# Fitting a nanobody to a hookworm protein's helix

The surface this nanobody covers is mostly one helix, near the N-terminus of a DUF4440 domain-containing protein from the hookworm Necator americanus. The helix has a hydrophobic middle flanked by charged residues, and a short loop lies alongside it. Nothing here is measured in a lab: structures and binding effects alike are computational predictions.

Target: MGSSPEAKSILAPLILEMKESLEEGNIDKIAAFYDPDAVFIEIGKSGVWGKEIKPKLMEWDQRLGKTTYKPTEEKYEMAGDYIIITMNVDVKSEKMGDIKMKITQIWRKSNNTYLIMHDEFAVL

Starting nanobody: EVQLVESGGGLVQAGGSLRLSCAASGSTSNILVMGWYRQAPGKQRVVVASILLDGDTDYSNSVKGRFTISRDNAKNTVYLQMNSLKPEDTAVYYCWLYRRRKGFYWGQGTQVTVSS

Backbone model:
């Protein structure tokens, strides 16, 4: 249940494509959603930015193996060229079993699309 | 570069029906989602409906049960069947699409006017 229908209509296709890319395990496609200056944070554990995001995504892909992702409870806020999404994600991981994550992302408009500037998550 | 052309708008009495069409041309590979939004004068854009490549649909509560979205993937065309039209449905209707890795594209809109 989102708080901004416009923000939801914009991000929903992007979240779907990111979900497809994650489930495919295609690191290049996943990394392409991130702005070159983005940050990637596991709350309380690590933070990387920019060019270091792709190696971190590879690390997670190797830890998880084959996955499916089910986002729930998505909430959207829009502020100018930025959209903030918070969501829970149920992940079924080949190597780690069932995982729940809480994710907050900030997306910024870039040409005719949006890119992630801030991606933070906690494994619950 | 993608061009979107809407058609099928017009003036109709309350309770009537219209069918909107929107054809995409140009670089039309990898269209994941097609949809419609509408905007009445002086008001914010309102989401109407969307449809995924696999046929899954989503509707706003204000149109659910009255409007049906469909797509012809071979023609890269999306349709909006609007039944039981009400004066509050009066707006410019814009089609849009999302191409994987390429982004969003929007049409110029078609006017729908529902008289009471």
């Amino acid at each position: 249940m989102g708080s901004s229908p416009e923000a939801k209509s914009i991000l929903a296709p992007l979240i779907l494509e990111m979900k497809e890319s994650l489930e495919e395990g295609n690191i290049d496609k996943i990394a392409a959603f991130y702005d070159p200056d983005a940050v990637f944070i596991e709350i309380g554990k690590s933070g990387v930015w920019g060019k270091e995001i792709k190696p971190k995504l590879m690390e997670w892909d190797q830890r998880l193996g084959k996955t499916t992702y089910k986002p729930t409870e998505e909430k959207y806020e829009m502020a100018g060229d930025y959209i903030i999404i918070t969501m829970n994600v149920d992940v079924k991981s080949e190597k780690m079993g069932d995982i729940k994550m809480k994710i907050t992302q900030i997306w910024r408009k870039s040409n005719n699309t949006y890119l992630i500037m801030h991606d933070e998550f906690a494994v619950l | 570069e993608v061009q979107l052309v809407e058609s099928g708008g017009g003036l109709v009495q309350a309770g009537g029906s219209l069918r909107l069409s929107c054809a995409a041309s140009g670089s039309t590979s990898n269209i994941l989602v097609m949809g419609w939004y509408r905007q009445a004068p002086g008001k914010q854009r309102v989401v109407v409906a969307s449809i995924l490549l696999d046929g899954d649909t989503d509707y706003s509560n204000s149109v659910k049960g009255r409007f049906t979205i469909s797509r012809d993937n071979a023609k890269n065309t999306v349709y909006l069947q609007m039944n039981s039209l009400k004066p509050e449905d009066t707006a410019v209707y814009y089609c849009w699409l999302y191409r994987r890795r390429k982004g969003f594209y929007w049409g110029q809109g078609t006017q729908v006017t529902v008289s009471s």

Numbering runs sequentially along each chain, without an antibody scheme. At the start, the binder's framework meets the target's P5, E6 and S9, while CDR1 and CDR2 rest on P13 and L16. CDR3 covers the helix from I10 to E20 and reaches K29 and the loop residue N112. Every variant changes binder residues in the baseline, the best design so far.

## CDR3 at the acidic patch

Put simply, R100L+K102A is predicted to make this binder stick far less tightly. In the baseline, R100 lies against the target's E17 and forms a salt bridge with E20, while K102 hydrogen-bonds to the target's N112 through its backbone. The variant lacks both positive charges and finds no reliable pose.

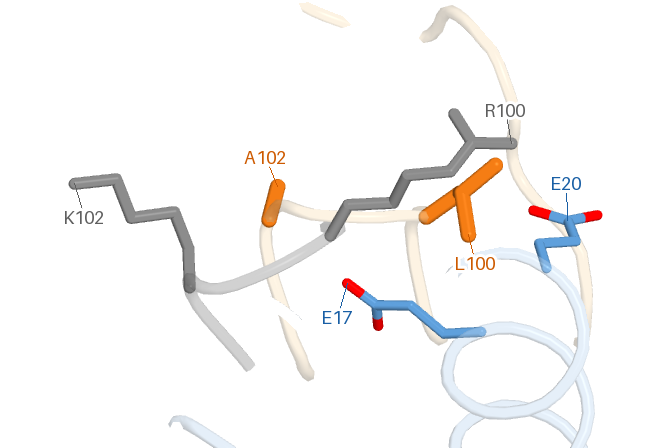
R100L+K102A near the target's E17 and E20, with old side chains gray, new ones orange and target residues blue. Each close-up shows one of several predicted models, with close polar atoms joined by dashes; a bond that most other predictions lack is treated as absent in the text.

For the R100L variant, the modelled interface binds far worse, again without a settled pose. This change is therefore damaging by itself, probably because leucine offers no charge to two neighboring glutamates.

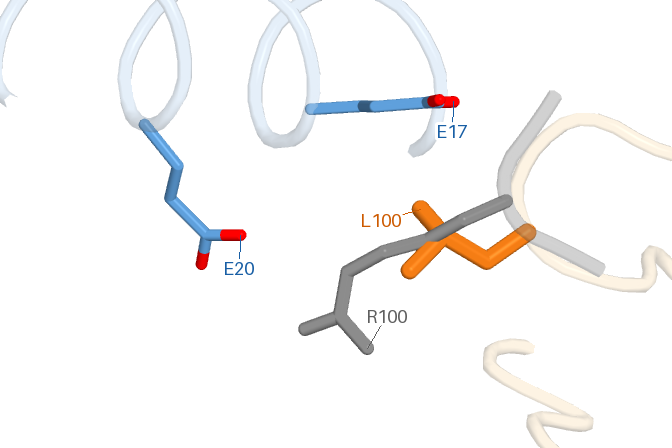
R100L with the target's E17 and E20.

## Around the middle of the helix

With V33A+Y105F, the binder is expected to bind more tightly, and the pair enters the baseline. In CDR1, A33 rests on the target's P13 as valine did, and CDR3 position 105 still only brushes N112. Nearby, the binder's L32 gains contact with the target's E17, and L52 with P13. The smaller alanine may let the helix settle closer, though the two changes are not separated.

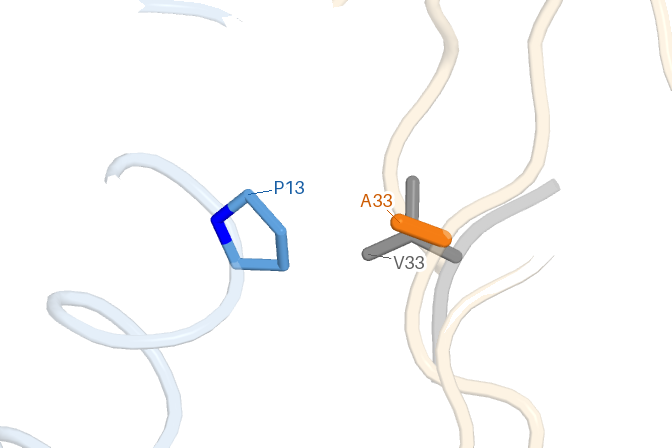
V33A with the target's P13.

Variant L52F+F104H behaves as a badly compromised binder in the prediction, with no dependable pose. In the baseline, CDR2's L52 covers the target's P13 and L16, and CDR3's F104 covers I10 and P13 while its backbone bonds to N112. Extra bulk at 52 or a more polar ring at 104 could be responsible.

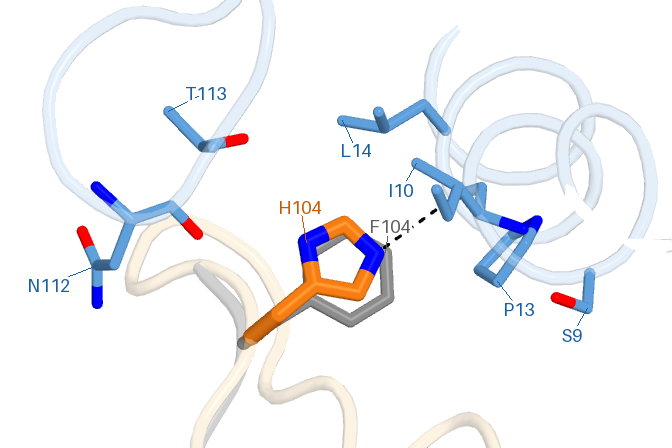
F104H with the target's S9, I10, P13, L14, N112 and T113.

The model's output for Y98F+F105Y is severely impaired binding. In CDR3, F98 keeps the tyrosine's packing on the target's P13 and L14 but loses all contact with E17, including the hydrogen bond. Position 105 returns to its starting residue and remains peripheral, so the missing hydroxyl at 98 is the likelier cause.

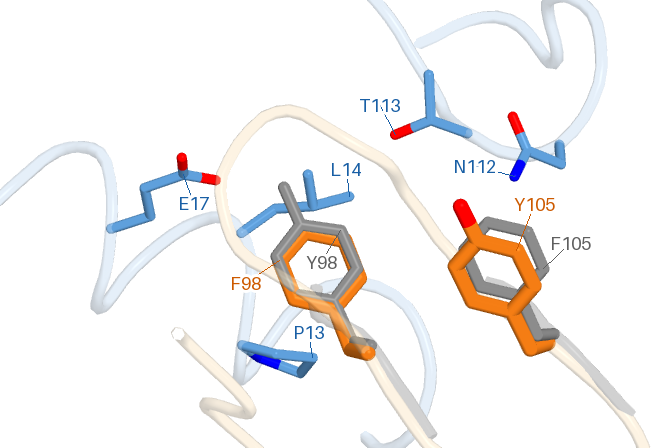
Y98F+F105Y with the target's P13, L14, E17, N112 and T113.

Grafting Y98F+G103E onto the baseline greatly loosens its predicted grip, leaving no trustworthy pose. The hydroxyl that bonds to the target's E17 is gone again. Glutamate also adds bulk and charge where a flexible glycine skims the target's N112 and T113, so either change could hurt.

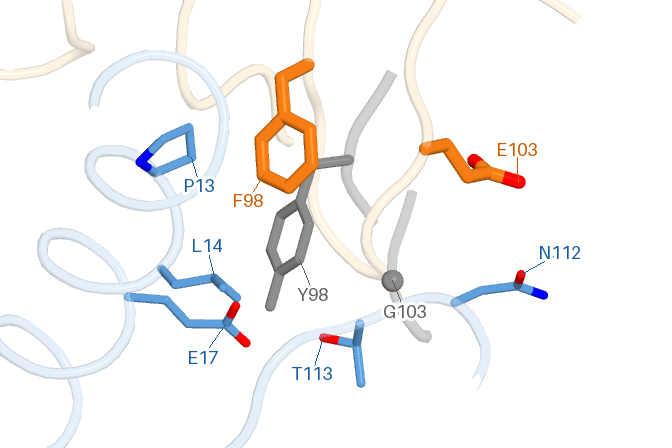
Y98F+G103E with the target's P13, L14, E17, N112 and T113.

F104W alone is predicted to make the binder stick much less tightly. Tryptophan keeps contact with the target's I10 but loses P13 and the backbone hydrogen bonds to N112. The binder's L52 picks up the target's A12, while L32 leaves L16. The larger ring seems to unseat CDR3 from the target's loop.

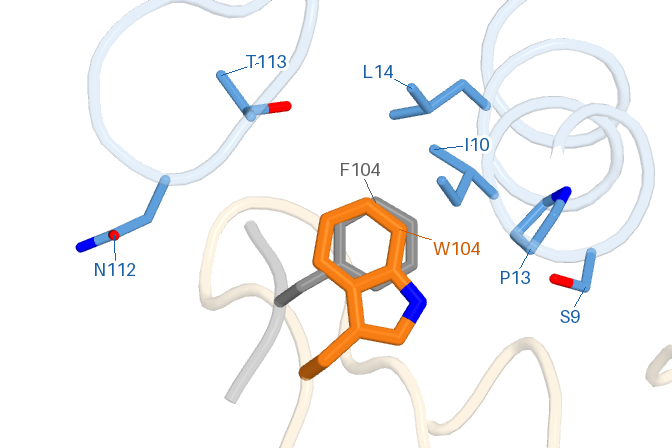
F104W with the target's S9, I10, P13, L14, N112 and T113.

## CDR2 and its neighbors

For the D58N variant, the computed interface binds better, and this becomes the baseline. Aspartate forms a salt bridge with the target's K8, whereas asparagine packs against K8 and hydrogen-bonds to S9 and the backbone of P5. The binder's S50 also bonds to S9 and L52 reaches A12, although R45 now sits near the like-charged K109 of the target. An amide can donate hydrogen bonds as well as accept them, which plausibly outweighs the lost charge pair.

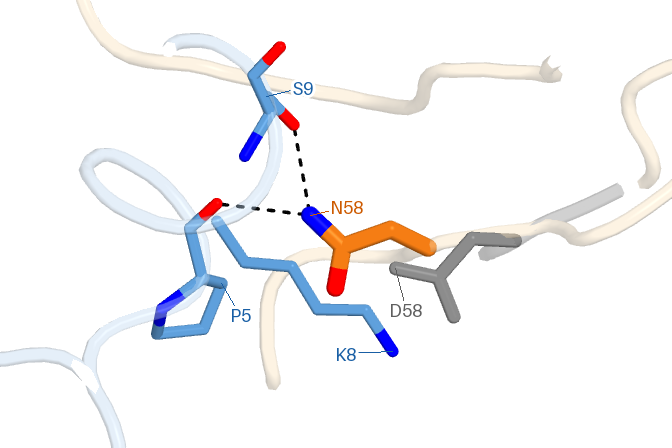
D58N with the target's P5, K8 and S9.

With T57R+Y59H, the binder is expected to bind about as tightly, so the baseline stays. Neither residue at 57 holds a steady contact, and both rings at 59 merely graze the target's P5. The binder's V47 loses the target's S9 and F104 loses P13, at no evident cost.

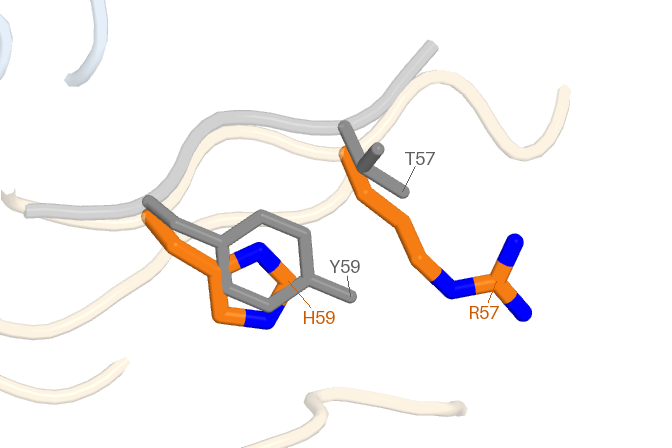
T57R+Y59H, with no target residue close enough to draw.

Variant L32F+D56Y is modelled as a severely compromised binder, without a convincing pose. The baseline's L32 fits against the target's P13, L16 and E17, while D56 lightly touches K8. Two new aromatic rings may crowd the helix, and the negative charge near K8 disappears too.

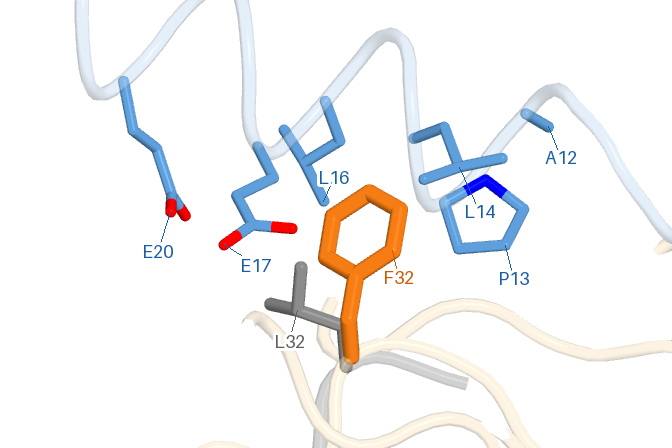
L32F laid onto the baseline's pose, with the target's A12, P13, L14, L16, E17 and E20.

The model's output for T57M is essentially unaltered binding, and the change is not kept. Like threonine and arginine, methionine finds no lasting contact here, which suggests that the target hardly senses this side chain.

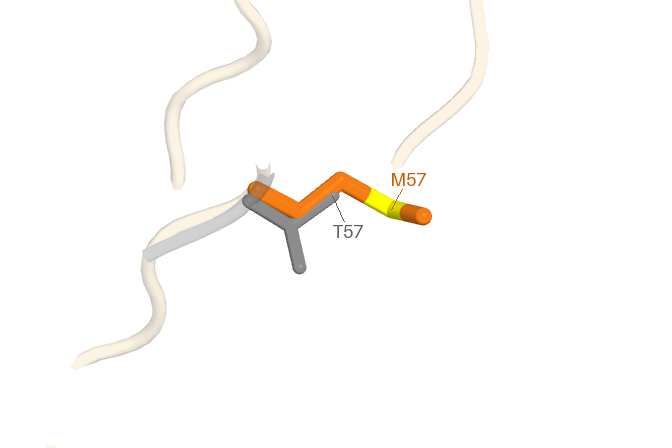
T57M, with no target residue close enough to draw.

## CDR1 and the two ends of CDR3

Grafting A33V+F105T onto the baseline sharply loosens its predicted grip. Valine still touches the target's P13, but the binder's L32 loses E17 and L52 loses A12 and P13. This roughly undoes the gains that accompanied alanine, as though valine props the helix away. T105 also gives up the light touch on the target's N112 and may share the blame.

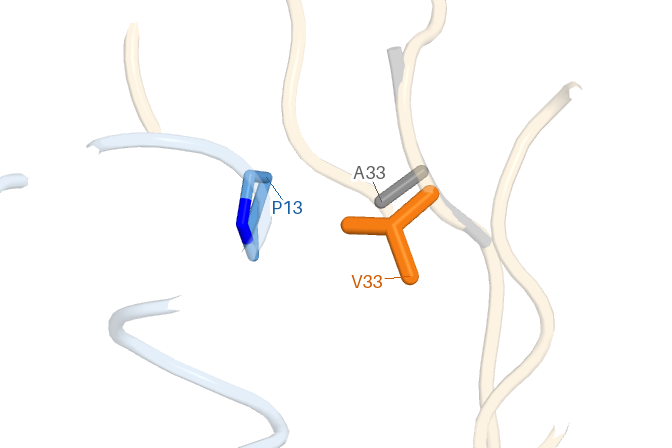
A33V with the target's P13.

Put simply, N30G+W96I is predicted to make this binder stick more tightly, and both changes carry forward. Position 30 has no steady contact before or after, and I96 loses the tryptophan's faint touch on the target's S9. The gains are in the framework: Y37 packs on the target's E6 and hydrogen-bonds to S9, and the V47 backbone bonds to E6. The binder's R45 also leaves the target's K109, while L32 loses P13 and V47 loses S9. Removing the bulky ring may let the framework approach, but neither change is tested alone.

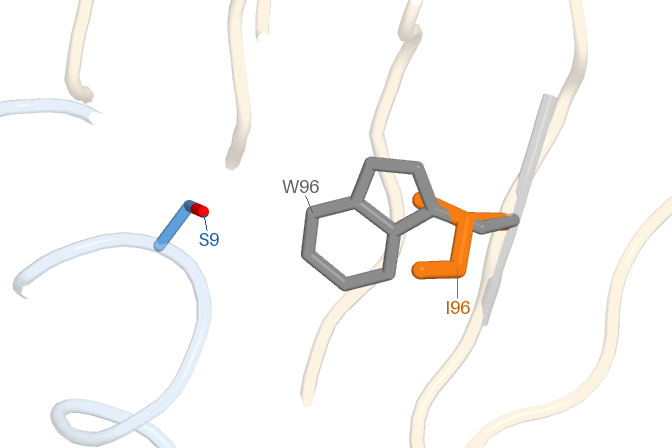
W96I with the target's S9.

For the K102H variant, the modelled interface binds about the same, and the baseline keeps lysine. Histidine makes the same hydrogen bond to the target's N112, as one would expect of a bond made by the backbone.

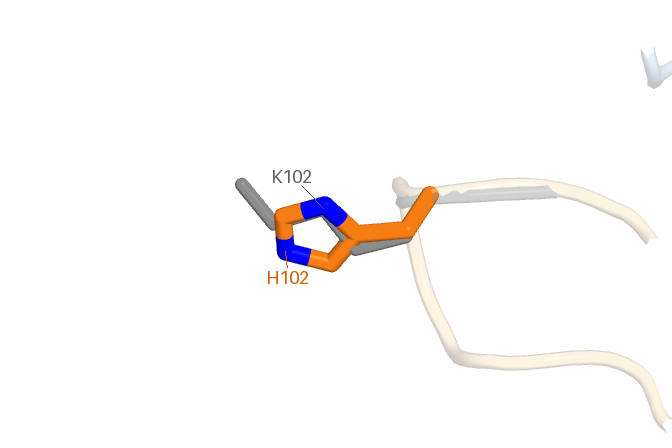
K102H, with no target residue close enough to draw.

## Along the helix from K8 to E20

With L32M+L52F, the binder is expected to bind less tightly. M32 adds the target's L16 and E20 to its contact with E17, and F52 adds K8 and S9 to A12 and P13. Yet the binder's F104 loses a backbone hydrogen bond to the target's N112. The larger side chains may gain their extra coverage by shifting CDR3.

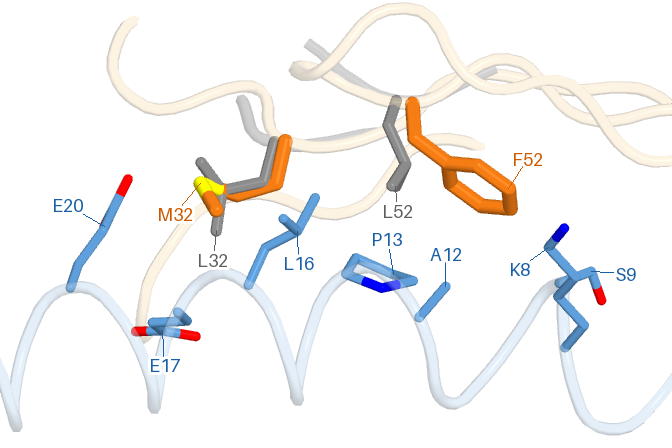
L32M+L52F with the target's K8, S9, A12, P13, L16, E17 and E20.

Variant S50G+F104Y behaves as a weaker binder in the prediction. Glycine gives up CDR2's packing on the target's S9, and the binder's Y37 loses its bond to that serine. Y104 hydrogen-bonds to the backbone of the target's I10 and packs on I10 and N112, but loses P13 and the backbone-to-backbone bond with N112. Either site could account for the decline.

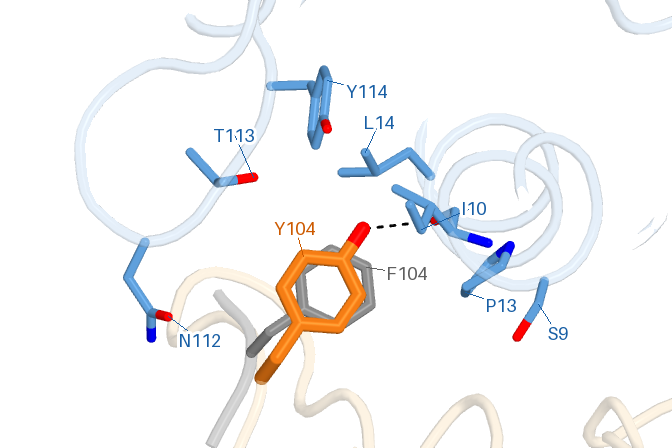
F104Y with the target's S9, I10, P13, L14, N112, T113 and Y114.

The model's output for S50G+Y59H is impaired binding. Again position 50 and Y37 lose their hold on the target's S9, and the V47 backbone lets go of E6. A new bond from the binder's N58 to S9 does not compensate. H59 still just grazes the target's P5 and was tolerated earlier, so glycine is the stronger suspect.

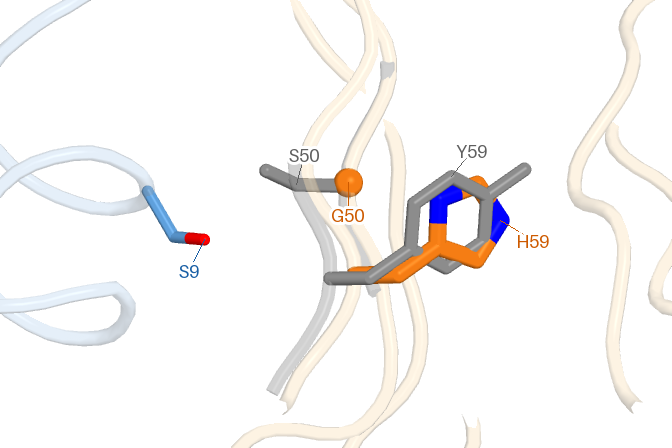
S50G+Y59H with the target's S9.

Grafting S50H+F104Y onto the baseline loosens its predicted grip. H50 packs on the target's S9 and bonds to both its side chain and backbone, and V47 regains S9. However, Y104 again trades the target's P13 and the backbone pairing with N112 for a bond to I10, while Y98 stops packing on E17. The cost seems to lie in CDR3, though H50 is not tested alone.

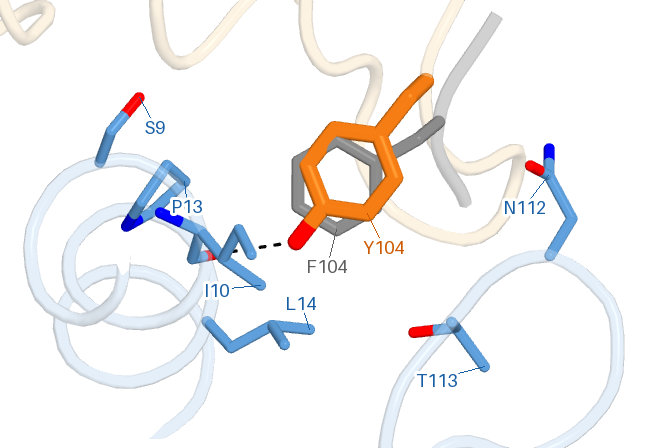
F104Y with the target's S9, I10, P13, L14, N112 and T113.

D56L+F104V is predicted to make the binder stick far less tightly. In this baseline D56 forms a salt bridge with the target's K8, which leucine only brushes. Valine, probably too short, keeps none of F104's contacts. The binder's K102 also loses the target's N112, Y98 its packing on E17 and Y37 its packing on E6. New contacts from L32 to L16 and V47 to S9 do not make up for this.

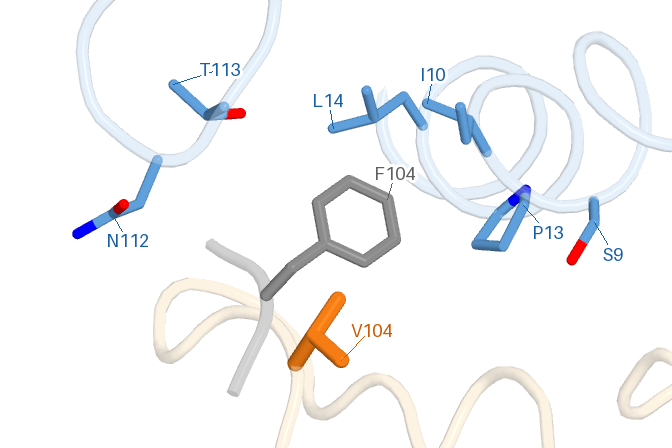
F104V with the target's S9, I10, P13, L14, N112 and T113.

## The whole interface

The best design carries N30G+V33A+D58N+W96I+Y105F. It has a confidently modelled interface and is predicted to bind far better than the starting nanobody.

Final nanobody: EVQLVESGGGLVQAGGSLRLSCAASGSTSGILAMGWYRQAPGKQRVVVASILLDGDTNYSNSVKGRFTISRDNAKNTVYLQMNSLKPEDTAVYYCILYRRRKGFFWGQGTQVTVSS

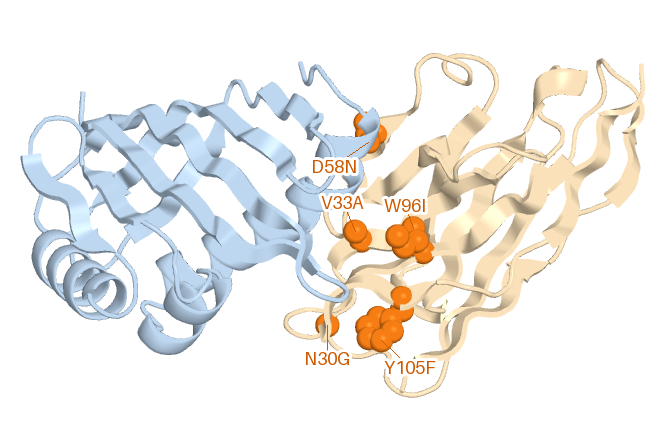
The final complex, with the target pale blue, the binder pale orange and side chains that differ from the start as orange spheres.

## What this target wants

The predictions favor a CDR3 that holds both the helix and the loop beside it. That means arginine at 100 for the target's E17 and E20, tyrosine at 98 with its hydroxyl on E17, and phenylalanine at 104, covering I10 and P13 with its backbone paired to N112.

Around the target's P13 they favor modest hydrophobic side chains: alanine at 33 and leucines at 32 and 52. Near the start of the helix they favor polar partners, with N58 at the target's P5 and K8, D56 at K8, S50 at S9 and Y37 at E6 and S9, perhaps helped by a smaller residue at 96. Binder positions 57, 59 and 102 tolerate some variation.

The predictions argue against removing the charge at 100, the hydroxyl at 98 or the side chain at 50, enlarging 32 and 52, or replacing F104, though several of these changes appear only in pairs. Extra contacts on the helix seem a poor trade when they cost CDR3 its backbone bonds to the target's N112.